Reading a Binder Interface, One Swap at a Time

The target is a phosphoesterase from the TACK group of archaea. The sequence shown may be one domain of it.

Target sequence: MARRLLGLISDTHDNLKAVDQALKIFKDYNVKLILHAGDWVAPFTLKRLAQAGIKIIGVFGNNDGEKRLLLEFAKKFNVDLNTEIATININDKNIALIHGTSSIIVEALARSNMFDVVVYGHTHKKELRRIGKTLLINPGEACGYLSGEATVAILDVETIDVKFLTLNV

The binder is a 74-residue miniprotein.

Starting binder sequence: QMTEEEFAEERLEIYREEYADFQRENGSSSDDSDDDRRRFIRYMRRSFVRNARRLFGADGSELFDVILEEILNQ

In the starting model, two binder helices lie across a patch of the target made of loops and helix ends. From helix 1, F7 and R11 reach the target's Y145, R11 also meets D14, I14 rests on L16, and Y15 and E18 lie against F44. E18 and D21 form salt bridges with K47, and E25 forms one with K76. From helix 2, Y43 and R46 face the stretch from V41 to E66, S47 hydrogen-bonds to D14, R50 covers N63, and R54 and L55 meet L146 and Y145. M2, in the loop before helix 1, also touches Y145.

The structures and effects described here are all plausible forecasts from a structural model, and none has been tested in the laboratory. Each mutant is compared with the incumbent, the best design so far, and replaces it only if predicted to be better.

1. What does R11→N do in helix 1? In the incumbent, the R11 side chain hydrogen-bonds to the backbone of target D14 and to Y145, and it also lies against D14. The mutant is disfavored by the calculation, so R11 stays. N11 has no reliably modelled position. Asparagine is shorter and uncharged, which probably leaves it less able to reach these partners.

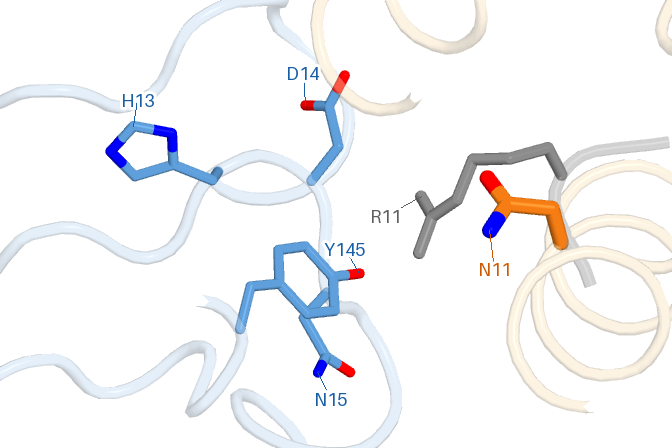
Close-up of R11→N near target residues D14 and Y145, with the old side chain in gray, the new one in orange and the target's residues in blue. These views use one predicted model apiece and draw its polar contacts as dashes; the discussion ignores those that don't recur across predictions.

2. How much does R50 matter in helix 2? The swap is R50→S, and the arginine lies against target N63. Predicted binding is essentially unchanged, and the incumbent stays. S50 only grazes V41 and N63. Elsewhere, R11 gains a hydrogen bond to the backbone of H13, E18 a salt bridge with R48, and M44 a contact with F44. These gains may offset the lost packing.

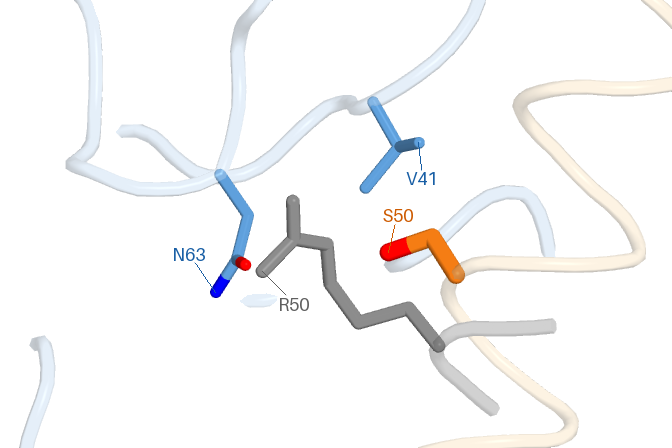
Close-up of R50→S beside target residues V41 and N63.

3. Can an aromatic residue replace an acid on helix 1? The swap is D21→Y, at a position where aspartate forms a salt bridge with target K47. The mutant is expected to be a weaker binder, and D21 is kept. The model gives Y21 no dependable position. Tyrosine is neutral, so losing the charge pair with the lysine is a likely cause.

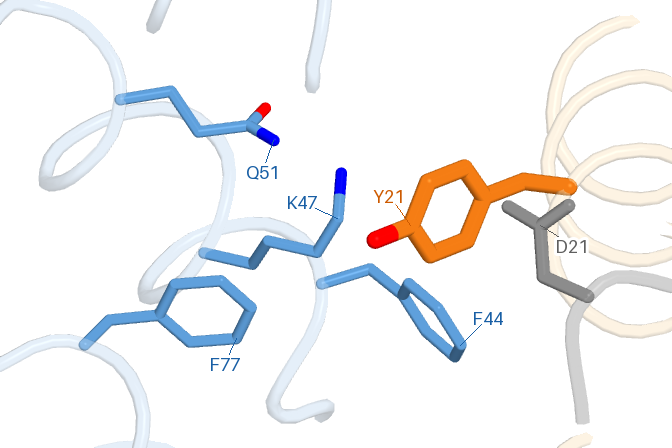
Close-up of D21→Y beside target residues F44 and K47.

4. What if Y43, in helix 2, becomes methionine? In Y43→M, the tyrosine being replaced hydrogen-bonds to the backbone of target V41 and A42 and packs against A42, P43 and E66. Predicted affinity rises by a large margin, and the mutant becomes the incumbent, carrying M43 forward. M43 gives up those hydrogen bonds but lies against P43, F44, E66 and L69, while E18 gains contact with L16. A flexible, nonpolar side chain probably suits the greasy surface of P43, F44 and L69.

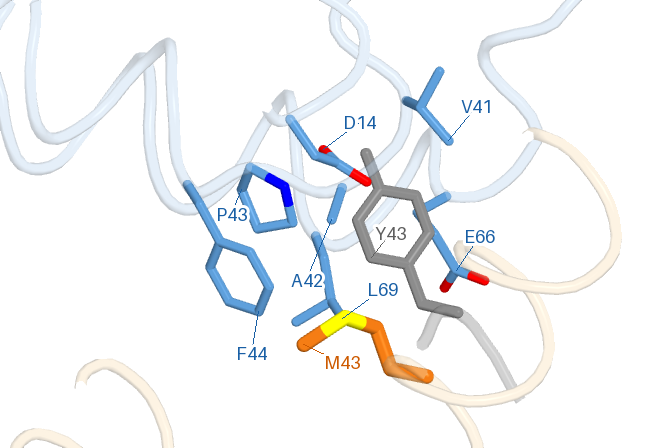
Close-up of Y43→M among target residues P43, F44, E66 and L69.

5. Does the exact shape of the nonpolar residue at 55 matter? The swap is L55→M in helix 2, where leucine rests on target Y145 and L146. The calculation sees no real difference, and L55 stays. M55 keeps both contacts and adds H13. One nonpolar side chain stands in for another, which may be why little changes.

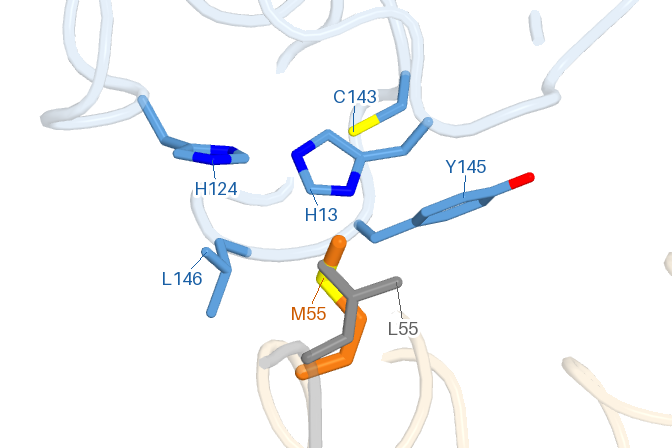
Close-up of L55→M beside target residues H13, Y145 and L146.

6. How does R11→N fare now that M43 is in place? The arginine hydrogen-bonds to the backbone of H13 and D14 and to Y145, and packs on D14 and Y145. Predicted binding is far weaker, and R11 is retained. N11 holds no lasting contact with the target, and the neighboring E10 loses its hydrogen bond to Y145. New hydrogen bonds from S47 to D14 and from N51 to the backbone of H13 don't make up for this. Asparagine's short reach again looks like the problem.

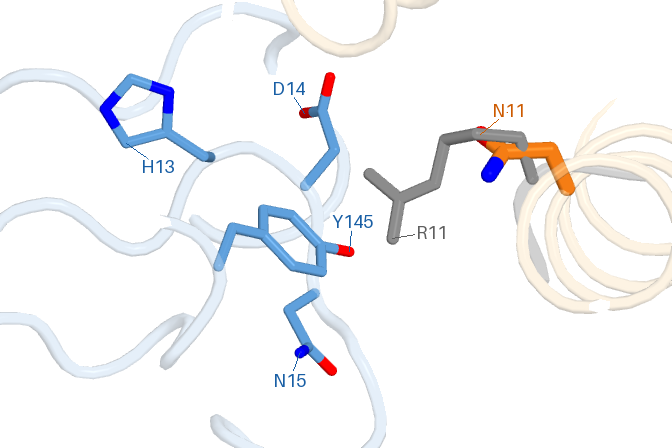
Close-up of R11→N beside target residues H13, D14 and Y145.

7. Would a flat aromatic ring serve at position 54? The swap is R54→F in helix 2, where arginine lies against target H13 and N63. The mutant comes out level with the incumbent, which keeps R54. F54 touches H13, N63, H124 and L146, so it has more partners than the arginine. The contacts alone don't explain why this brings no predicted gain.

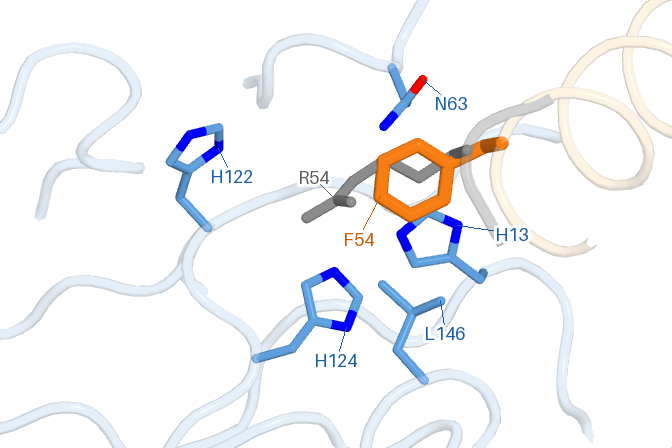
Close-up of R54→F among target residues H13, N63, H124 and L146.

8. Is R50→S tolerated beside M43? As before, R50 covers target N63. This time the mutant is disfavored by the calculation, and R50 remains. S50 makes only slight contact with V41. S47 gains a hydrogen bond to D14, but M43 loses its contact with E66. Serine's small size probably leaves N63 uncovered, with too little gained elsewhere to compensate.

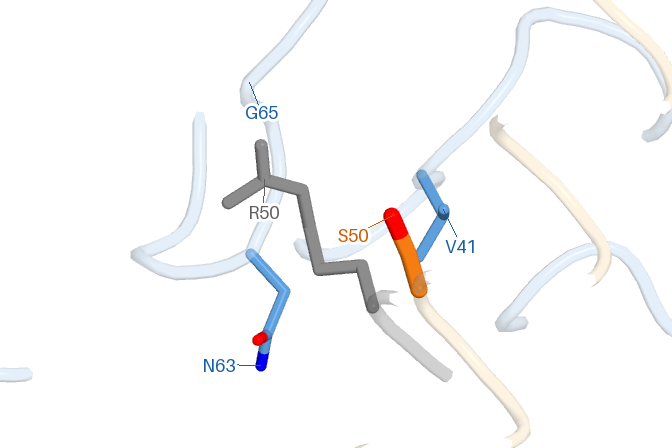
Close-up of R50→S beside target residues V41 and N63.

9. What happens when a charged residue facing an acid gives way to a tyrosine? The swap is R46→Y in helix 2, where arginine forms a salt bridge with target E66. Predicted binding is stronger, and the mutant becomes the incumbent, now with M43 and Y46. Y46 packs on V41, A42 and E66 and hydrogen-bonds to the backbone of G65 and E66. Elsewhere, R39 gains a salt bridge with E72, M43 moves from E66 to F73, S47 gains a hydrogen bond to D14, and R11 loses one to the backbone of D14. Tyrosine combines a broad ring with a polar hydroxyl, which may repay the lost charge pair.

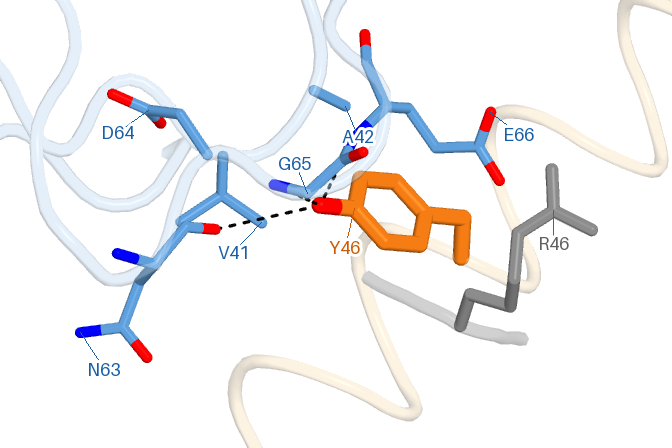
Close-up of R46→Y among target residues V41, A42, G65 and E66.

10. Does E10 need its charge? In E10→L, on helix 1, the glutamate being replaced hydrogen-bonds to target Y145 and packs on it. Predicted affinity barely moves, and E10 stays. L10 turns to K17 instead. M2 gains a backbone-to-backbone hydrogen bond with Y145, I14 a contact with N15, and E17 a salt bridge with K17. Against that, R11 no longer packs on Y145, E18 leaves F44, and N51 loses its hydrogen bond to D14. These gains and losses may roughly cancel.

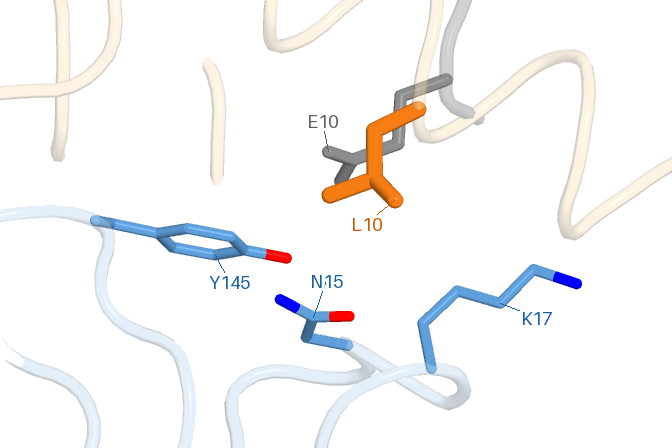
Close-up of E10→L beside target residues K17 and Y145.

11. Can a positive charge at the very start of the chain help? The swap is Q1→R, in the loop before helix 1, where glutamine has no steady contact with the target. The mutant is expected to bind about as well as the incumbent, which keeps Q1. R1 only brushes L146. With so little contact before or after, a small effect is unsurprising.

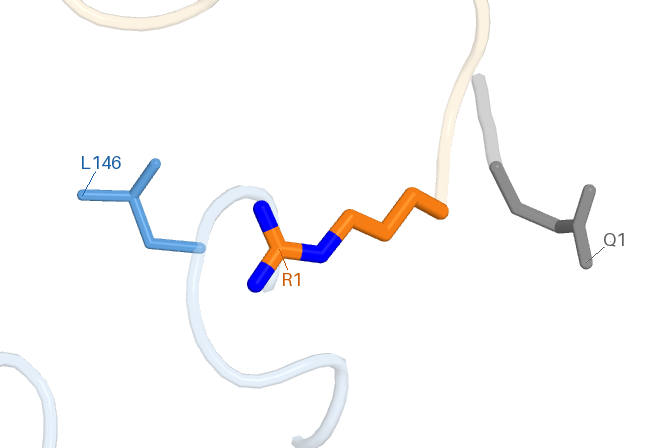
Close-up of Q1→R near target residue L146.

12. What does a branched residue do at position 55? The swap is L55→I, and leucine again rests on target Y145 and L146. The calculation rates the two designs about equal, so L55 is kept. I55 holds on to Y145 but drops L146, which R54 now covers. R11 also gains a hydrogen bond to the backbone of D14. The nonpolar character survives, and a neighbor covers the lost contact, which may explain the even result.

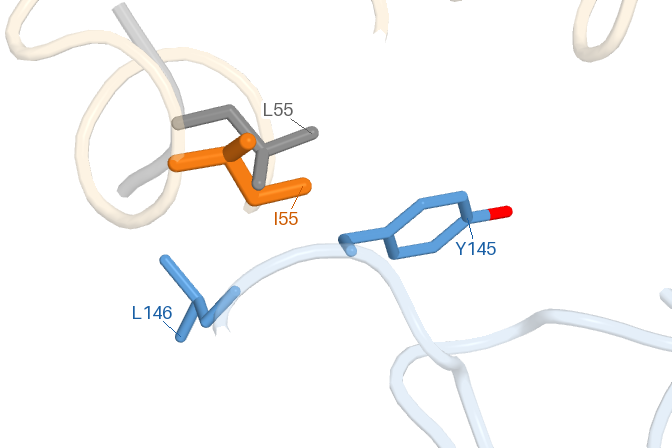
Close-up of L55→I beside target residues Y145 and L146.

13. Does R54→F behave differently alongside M43 and Y46? Here the arginine only skims target H13, N63, H124 and L146. The mutant is favored by the calculation and becomes the incumbent, with M43, Y46 and F54. F54 packs firmly on H13, H124 and L146, although R11 stops packing on Y145. An aromatic ring plausibly fits two histidines and a leucine better than a loosely placed charge does. The same swap made no predicted difference before Y46 was present, so the surroundings seem to matter.

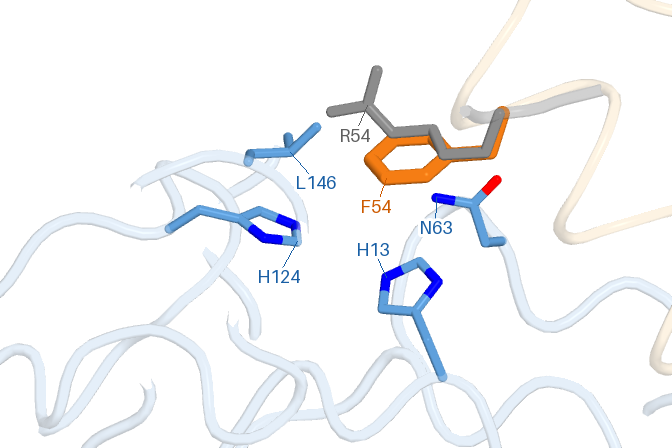
Close-up of R54→F among target residues H13, H124 and L146.

14. Is R11 still needed with F54 in place? In R11→N, the arginine being replaced hydrogen-bonds to the backbone of H13 and to Y145, and packs on D14. The mutant is predicted to be a weaker binder, and R11 is kept. N11 scarcely meets Y145. E10 loses both its hydrogen bond to Y145 and its packing there, and R50 loses its hydrogen bond to N63. The shorter side chain again seems unable to fill the arginine's place.

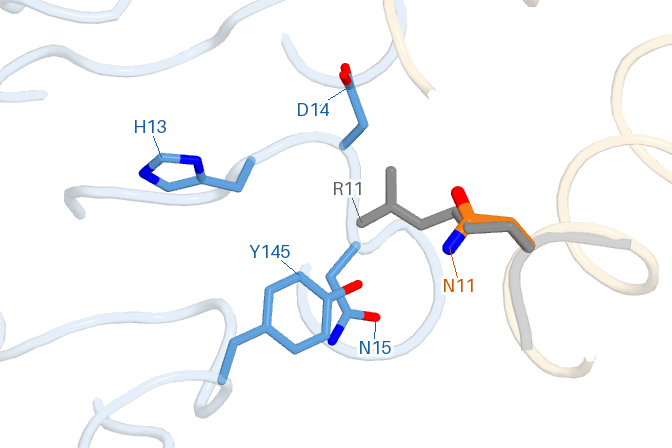
Close-up of R11→N beside target residues H13, D14 and Y145.

15. Does Q1→R find a partner in this background? Q1 has no steady target contact to lose. Predicted binding holds level, and Q1 stays. R1 has no steady contact either, so the swap probably changes little that the target can feel.

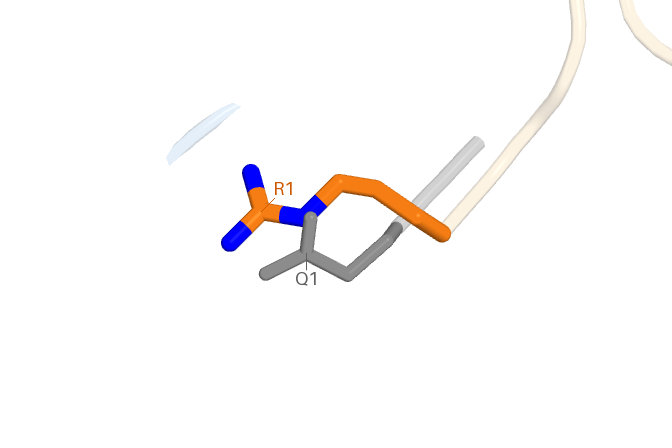
Close-up of Q1→R, where no target residue is close enough to be drawn.

16. What if the charge at position 10 is reversed? The swap is E10→K, and the glutamate hydrogen-bonds to target Y145 and packs on it. No clear change in affinity is predicted, and E10 remains. K10 settles on no target residue, while I14 gains contact with N15. The E10 contacts with Y145 appear to be dispensable here, though the model doesn't show why.

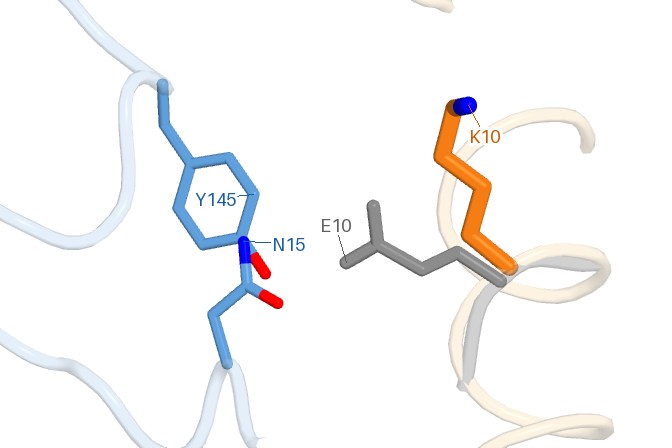
Close-up of E10→K beside target residues N15 and Y145.

17. Can S47, in the middle of helix 2, become a larger nonpolar residue? The swap is S47→M, where serine hydrogen-bonds to target D14 and packs on F44. Predicted affinity falls sharply, and S47 stays. M47 can't be placed with confidence. Methionine's side chain is bulkier and can't replace serine's hydrogen bond to the acid, and either could be the cause.

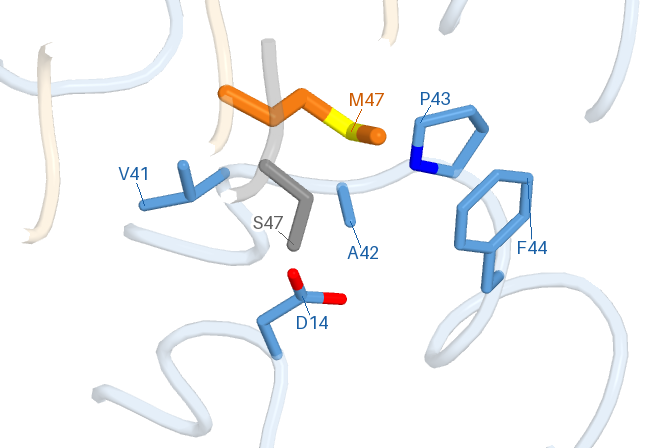
Close-up of S47→M beside target residues D14 and F44.

18. Can a long but uncharged side chain stand in for R11? The swap is R11→M, and the arginine hydrogen-bonds to the backbone of H13 and to Y145, and packs on D14. The mutant is predicted to match the incumbent, without improving on it, so R11 stays. M11 keeps the packing on D14 but not the hydrogen bonds. E10 loses Y145, S47 loses its packing on F44, and I14 gains N15. Since methionine holds up where asparagine doesn't, side-chain length may matter more here than charge.

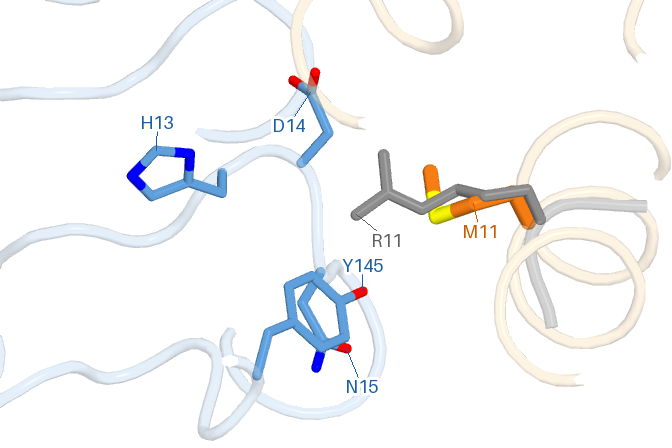
Close-up of R11→M beside target residues H13, D14 and Y145.

The best design overall is therefore the starting binder with Y43→M, R46→Y and R54→F, and it is predicted to bind far more strongly than the start.

Final binder sequence: QMTEEEFAEERLEIYREEYADFQRENGSSSDDSDDDRRRFIRMMRYSFVRNARFLFGADGSELFDVILEEILNQ

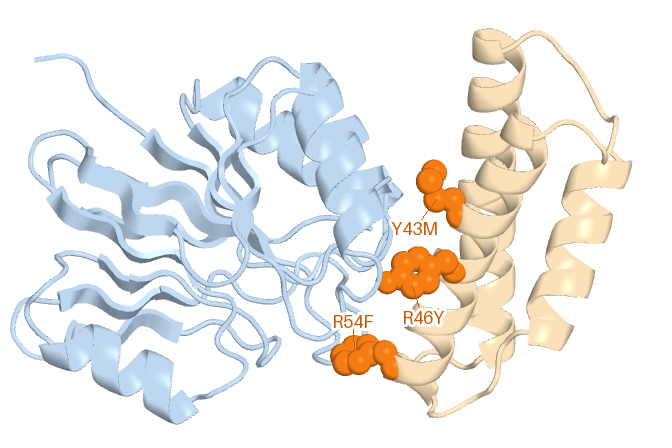
The whole final complex, with the target in pale blue, the binder in pale orange, and the side chains that differ from the start as orange spheres.

What does this target want from a binder? The predictions favor a second helix that matches the patch piece by piece. Position 43 calls for a flexible, nonpolar side chain against P43, F44, L69 and F73. Position 46 favors tyrosine, which packs on V41 and A42 and hydrogen-bonds to the backbone of G65 and E66. Position 54 can take phenylalanine against H13, H124 and L146, though its advantage appears only once Y46 is present. Position 47 is best left as a small, polar serine near D14 and F44, and methionine there is the swap to avoid.

On helix 1, position 11 needs reach: arginine or methionine serves, while asparagine is disfavored in every background tried. At position 21 the acid is preferred to tyrosine, though that was tried only in the starting design. Arginine at 50 is the safer choice for covering N63, since serine is neutral at best. Position 55 accepts leucine, methionine or isoleucine, and positions 1 and 10 tolerate every swap tried, so they offer little leverage.

The final model also pairs binder acids E13, E18 and E25 with the target's K17, R48 and K47, and binder R39 with the target's E72. No swap tests these pairs, but matching opposite charges at the rim is a sensible feature to keep.